Side-chain substitutions in a minibinder directed at IscA

The target is the Fe-S cluster assembly iron-binding protein IscA from Paucidesulfovibrio: MLQLSDAALNGLKQYFESNEKAPVRVFVAQSCSGASLALGLDQVRDGDKSFDFDGDITVVVDEELIEQAQPVTIDMGPMGFEVKSSLEFPQDGGCGCSSCGTGSCSSGSCH

The starting design is a 64-residue minibinder: SLFTAEDAEERREEYYRLAVELGKKKGVEESAIMALMKNYEIYKSSGNPNAFILNMEAYLLQLQ

Computed backbone of the complex, before any changes:
Amino acid sequence: MLQLSDAALNGLKQYFESNEKAPVRVFVAQSCSGASLALGLDQVRDGDKSFDFDGDITVVVDEELIEQAQPVTIDMGPMGFEVKSSLEFPQDGGCGCSSCGTGSCSSGSCH
Amino acid sequence: SLFTAEDAEERREEYYRLAVELGKKKGVEESAIMALMKNYEIYKSSGNPNAFILNMEAYLLQLQ
């Protein structure tokens, strides 16, 4: 199951008003705090699960990834896209965890 | 296909300049913009130029 918030949907529609349309892929990417889910433009590939929104926006995810990550929620905040899922990724020493976010830090290893 | 690593690198300075310019009008501190762009630039350096560009373009739209 993959959900796209109204804010995220509108953001993608706005982007595609001035840019060439392409599928949007949810994938595992590297970030400052380690691996996380991210969005990027891509083509549909074999083994993808496709999700259509308003008949206008196509989101694709590797089938094995969505099975592990569902439910996936794509939202738009003041700092851009936010992707939430059931997957938890290890953090690289916790520099992005100022209060030891209750999920990853629940093991009591964070100060 | 879509964007290459060279496309992302060519756009990097303009994205930063626009983000600072638009952020200034919205009262966003430059240090916050730099921190966000540093995170997105990791997409570029890890071989994901299409993620860098999409996320930067989305952020610039939020600043408008």

The site on the target comprises a helix bearing Q14 and Y15, strands bearing F27, A38, L39, L41 and F81, and loops around E20, C32 and M79. The binder meets it with its N-terminus and its second and third helices. No binder described here has been made or tested; all structures and effects on binding are computed. Each variant is built from the running best, initially the starting design, and compared with it.

1. F3A+A51H+L54E alters binder residues that touch target L41 (F3), target F27 (A51), and a patch of target Y15, L39, G40, L41 and F81 (L54). The combination is predicted to destabilize the complex greatly, and the starting design is kept. No reliable binding mode emerges. Burying a carboxylate in that nonpolar patch is a likely cost, although the other substitutions may contribute.

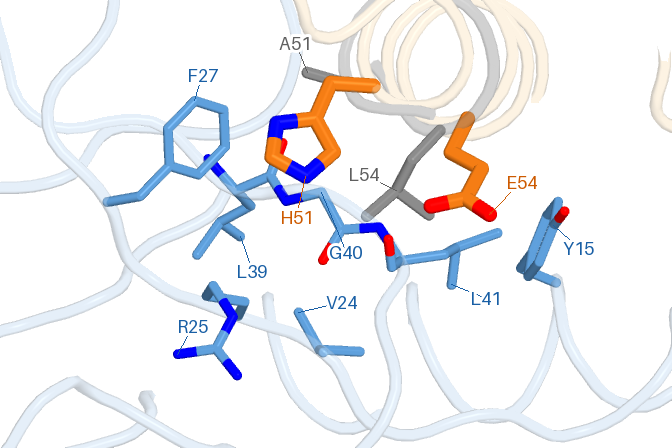
L54E and A51H near target Y15, F27 and L39, with the variant laid onto the earlier pose, old side chains in gray, new ones in orange and target residues in blue. The close-ups each come from a single predicted structure, whose polar contacts are dashed; some don't hold up in repeat predictions, and the text doesn't count them.

2. In L22K+N39Y+K44E, only binder N39 has a steady contact to give up, a hydrogen bond to the backbone of target C32. Predicted stability is essentially unchanged, so the starting design stays. Y39 bonds instead to the backbone of target M79 and F81, while binder L36 and Y40 lose M79. Gains and losses may simply cancel.

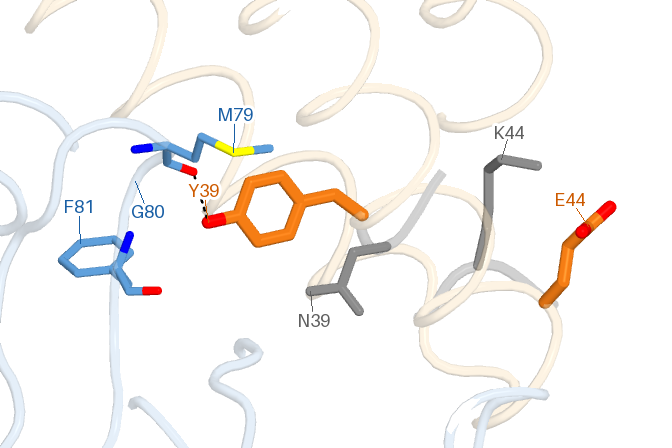
N39Y and K44E with target M79, G80 and F81, the old binder laid onto the new pose.

3. F3Y+N39Y+N55Q replaces binder F3, which lies against target L41, and N39 and N55, which hydrogen-bond to the backbone of target C32 and L39, respectively. This variant is predicted to destabilize the complex and is set aside. The binder shifts: Y3 bonds to target N19, Y39 only grazes target M79, and Q55 bonds to the backbone of M79 and F81. The longer glutamine may be unable to preserve the original geometry at L39.

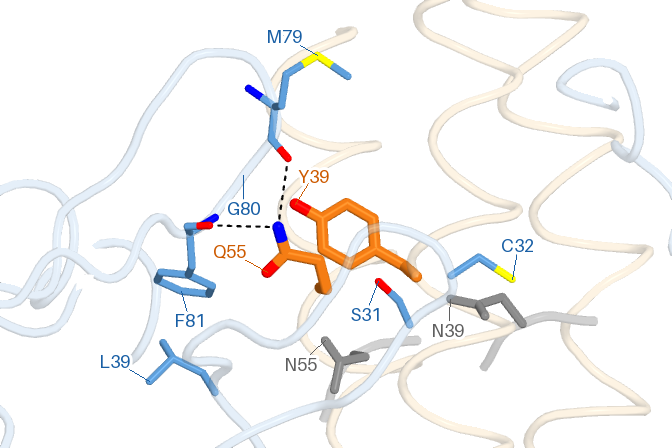
N55Q and N39Y among target C32, L39, M79 and F81.

4. N39I+Y43N+N55I changes the same two binder asparagines, along with Y43, which covers target A29 and A38. A large destabilization is predicted, leaving the starting design in place. The variant finds no dependable placement. Isoleucine side chains cannot hydrogen-bond to the target backbone, and asparagine offers less nonpolar surface than tyrosine; either could matter.

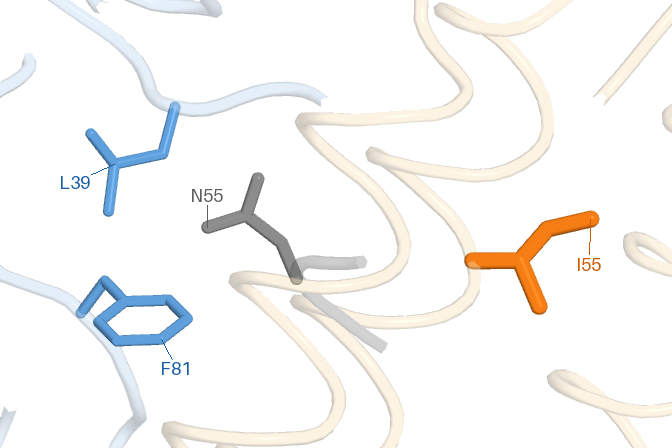
N55I beside target L39 and F81, with the variant laid onto the earlier pose.

5. M37D+E41D+L61R involves binder M37 and E41, which lack steady contacts, and L61, which rests against target Q14 and Y15. The set is predicted to stabilize the complex and becomes the running best. R61 hydrogen-bonds to target Q14, D41 touches target S31, and D37 stays clear. Binder I42 also gains target F27 and A29, though some contacts elsewhere lapse. Arginine plausibly suits the polar Q14, but its share of the gain is not isolated.

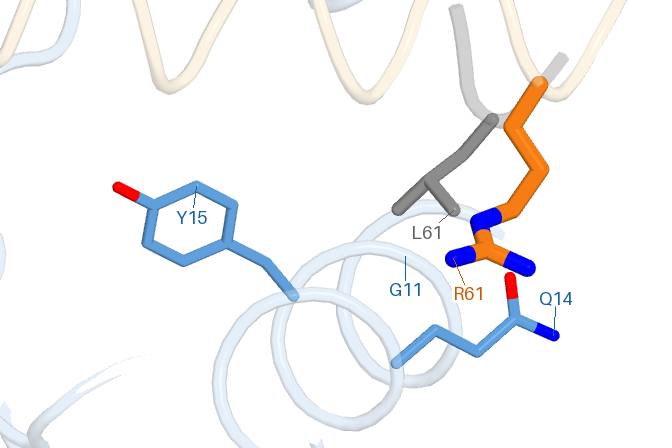
L61R next to target G11, Q14 and Y15.

6. A51R+I53W+L54W acts on the binder's third helix, where A51 meets target F27, I53 brushes target Y15, and L54 fills the nonpolar patch, now including target L12. The complex is predicted to be strongly destabilized, and the running best stands. No pose can be assigned with confidence. All three replacements are larger, so crowding is a reasonable explanation.

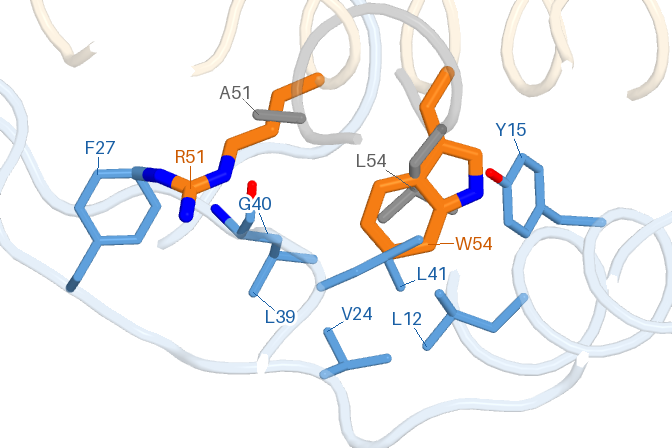
L54W and A51R near target L12, Y15, F27 and L39.

7. A51Y+E57R+A58I replaces binder residues in contact with target F27, Y15 and F81, respectively. These substitutions are predicted to destabilize the complex severely and are not retained. The binding geometry becomes uncertain. The two alanines probably let the helix approach the target's aromatic rings closely, which bulkier residues would prevent.

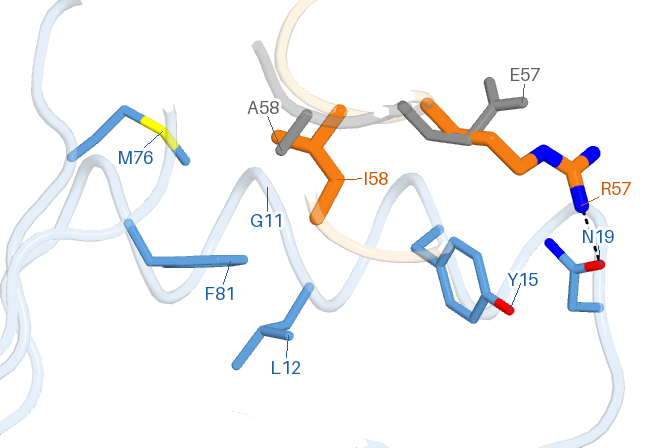
A58I and E57R near target Y15, N19, M76 and F81.

8. In S1R+S46V+A58W, the original binder S1 bonds through its backbone to target E20, S46 touches target F27, and A58 touches target F81. The prediction is a much less stable complex, so the running best is unchanged. No trustworthy arrangement is found. Like isoleucine before it, tryptophan may be too large for position 58.

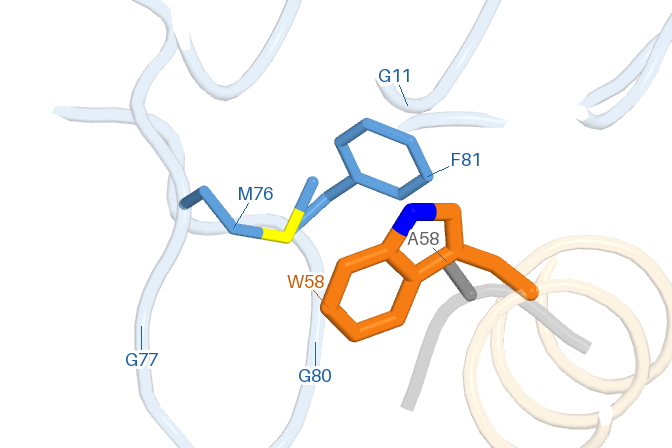
A58W with target G11, M76 and F81.

9. S45Y+A51W exchanges binder S45, hydrogen-bonded to the backbone of target Q30, and A51, which faces target F27. The pair is predicted to destabilize the complex markedly and is dropped. The binder has no well-defined position. Every enlargement of A51 so far accompanies a large loss, suggesting little room beside F27, though the serine's bond may matter too.

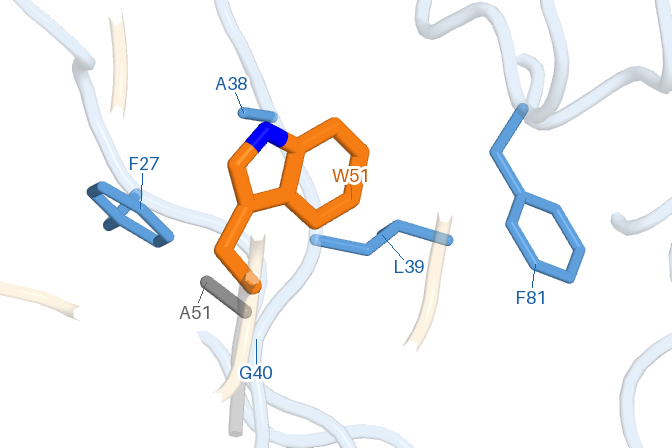
A51W beside target F27, A38 and L39.

10. L2H+Y59D changes binder L2, on target L41, and Y59, on target M79 and G80. A substantial loss of stability is predicted, and neither substitution is kept. The model yields no convincing pose. Both substitutions put a more polar group against a nonpolar side chain, probably shedding water without compensation.

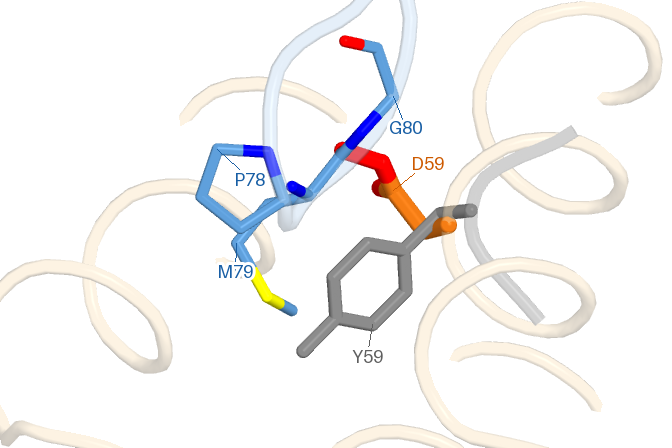
Y59D next to target P78, M79 and G80.

11. D41I+I42L+R61P affects binder D41 at target S31, I42 at target F27, A29 and A38, and R61, the hydrogen-bond partner of target Q14. Together they are predicted to destabilize the complex greatly, and the running best holds. Placement is unreliable. Proline cannot reproduce the arginine's bond and tends to disrupt helices, so the conservative I42L cannot be judged here.

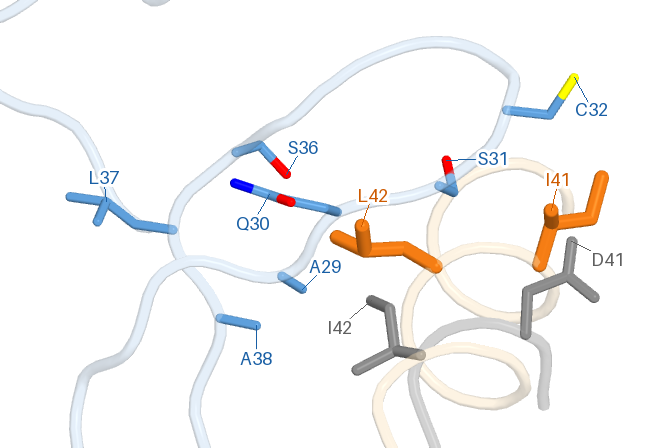
I42L and D41I near target A29, S31, C32 and A38.

12. N50D+L54K+E57N replaces binder N50, against target L41, L54, in the nonpolar patch, and E57, against target Y15. The variant is discarded, as it is predicted to destabilize the complex heavily. It adopts no credible binding mode. Lysine at position 54 fares like glutamate, consistent with a patch that disfavors either charge.

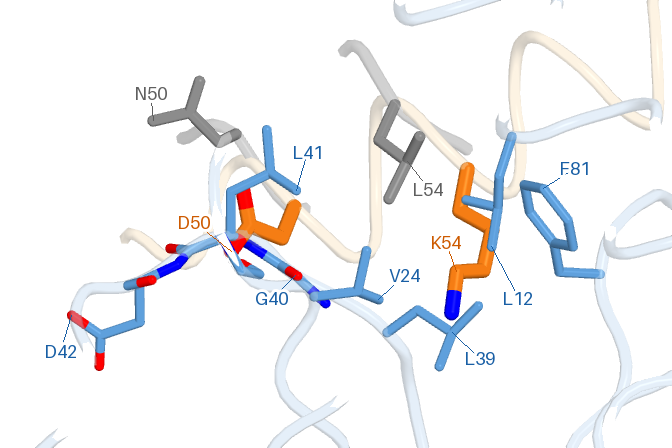
L54K and N50D near target L12, L39, L41 and F81, with the variant laid onto the earlier pose.

13. L2N+N55D+Y59H alters binder L2 at target L41, N55 at the backbone of target L39, and Y59 at target M79 and G80. Predicted stability falls sharply, and the running best remains. N2 bonds to target E20 and H59 keeps M79, but D55 only skims target M79 and F81, and binder I42 loses target F27 and A38. Aspartate lacks the asparagine's hydrogen-bond donor, which may explain the missing link to L39.

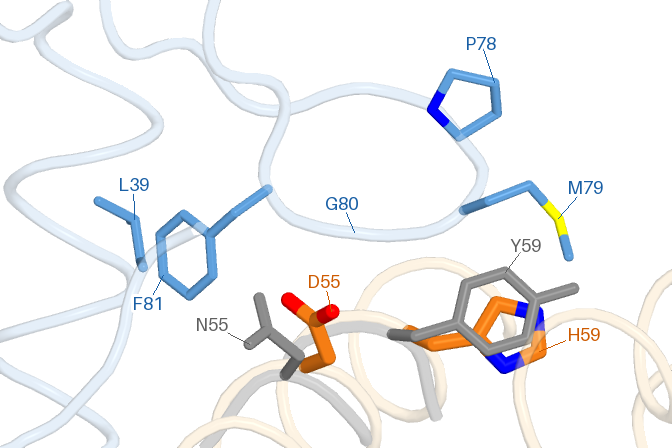
Y59H and N55D among target L39, M79, G80 and F81.

14. A35I+Q62L changes binder A35, which scarcely reaches target M79, and Q62, which touches target M76 and bonds to the backbone of G77. The pair is predicted to stabilize the complex and is carried forward as the running best. I35 now rests on M79, and L62 lies against target M76 and P78. Added nonpolar contact around these methionines apparently outweighs the lost hydrogen bond.

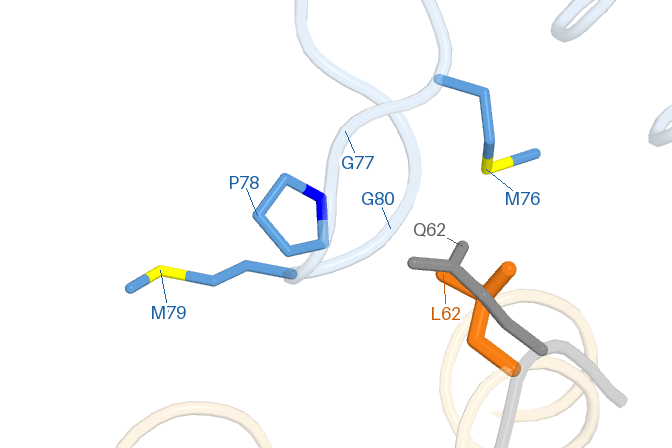
Q62L with target M76, G77, P78 and M79.

15. S1T+L2Y+E57F replaces binder S1, now only marginally at target E20, L2, on target A22 and L41, and E57, on target Y15. This set is predicted to destabilize the complex strongly and is not adopted. No secure pose results. The new aromatic rings may fit poorly, but the contacts do not identify a cause.

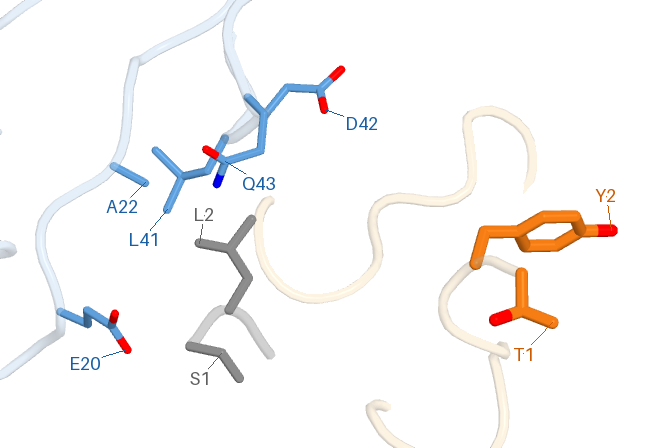
L2Y and S1T near target E20, A22 and L41, with the variant laid onto the earlier pose.

16. L2A+I35V+L62I concerns binder L2 at target A22 and L41, I35 at target M79, and L62 at target M76 and P78. The complex is predicted to be destabilized, so the running best is retained. A2 makes no steady contact, V35 still reaches M79, and I62 keeps M76 but not P78. Reduced nonpolar coverage, perhaps chiefly at position 2, is a likely reason.

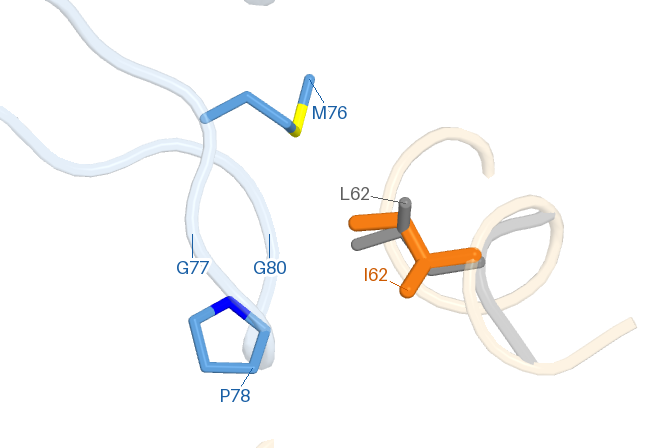
L62I beside target M76, G77 and P78.

17. L2G+N50Y+L54E changes binder L2, on target A22 and L41, N50, also on L41, and L54, in the nonpolar patch. A far less stable complex is predicted, and the variant is abandoned. Its orientation on the target is unresolved. Glycine removes a nonpolar contact, while glutamate again brings charge to a surface that seems to need leucine's size and hydrophobicity.

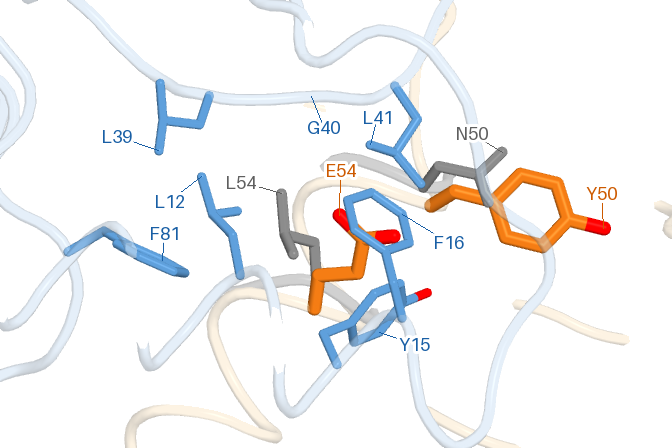
L54E and N50Y near target Y15, L39, L41 and F81, with the variant laid onto the earlier pose.

18. M34L+L36A+Y59L replaces binder M34 and L36, both now without steady contacts, and Y59, which touches target M79. The combination is predicted to stabilize the complex and becomes the running best. L34 and A36 stay off the target, L59 keeps M79, and binder L62 trades target P78 for M79. Leucine may suit the methionine better than the more polar residues tried at 59, although indirect effects of the other substitutions cannot be excluded.

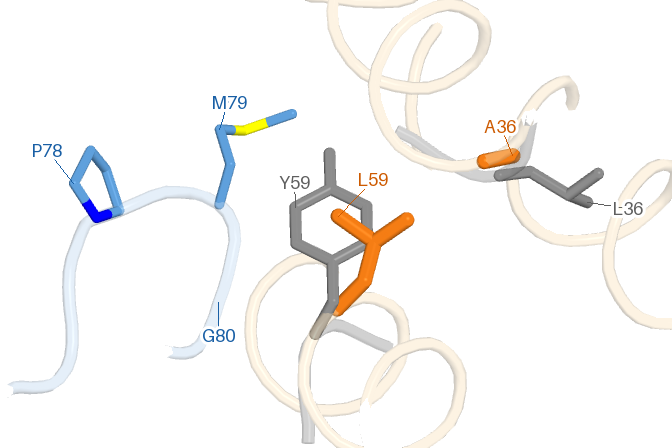
Y59L and L36A with target P78, M79 and G80.

The best design overall is variant 18, which carries M34L+A35I+L36A+M37D+E41D+Y59L+L61R+Q62L. It is predicted to form a much more stable complex than the starting design, with a confidently modelled interface.

Its sequence is: SLFTAEDAEERREEYYRLAVELGKKKGVEESAILIADKNYDIYKSSGNPNAFILNMEALLRLLQ

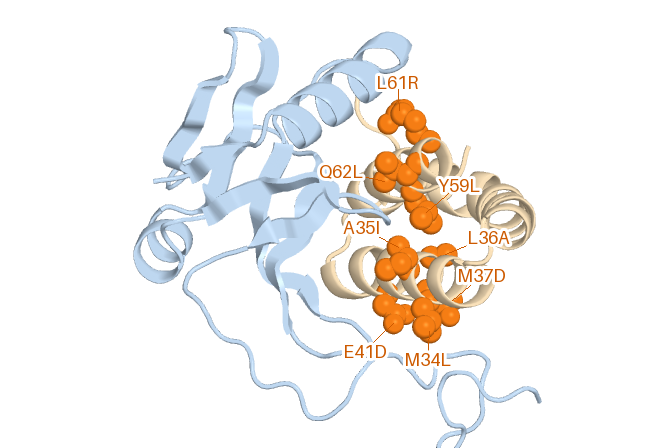
The whole final complex, with the target in pale blue, the binder in pale orange and side chains that differ from the start as orange spheres.

Because substitutions are always combined, the preferences at single positions remain inferences. The predictions favor an interface centered on the binder's third helix, with leucine at 54 in the patch formed by target L12, Y15, L39, G40 and F81. Alanines at binder 51 and 58 leave room for target F27 and F81, and asparagine at 55 bonds to the backbone of target L39. Around this core, they favor aliphatic side chains at binder 35, 59 and 62 for target M76 and M79, isoleucine at 42 for the target's strands, and leucine at 2 for target A22 and L41. Polar partners suit the margins: binder R61 for target Q14, and D41 and S45 for the backbone of target C32 and Q30. The predictions disfavor charge or extra bulk at binder 54, larger residues at 51 and 58, replacement of L2 or N55, aspartate or histidine at 59, and proline at 61.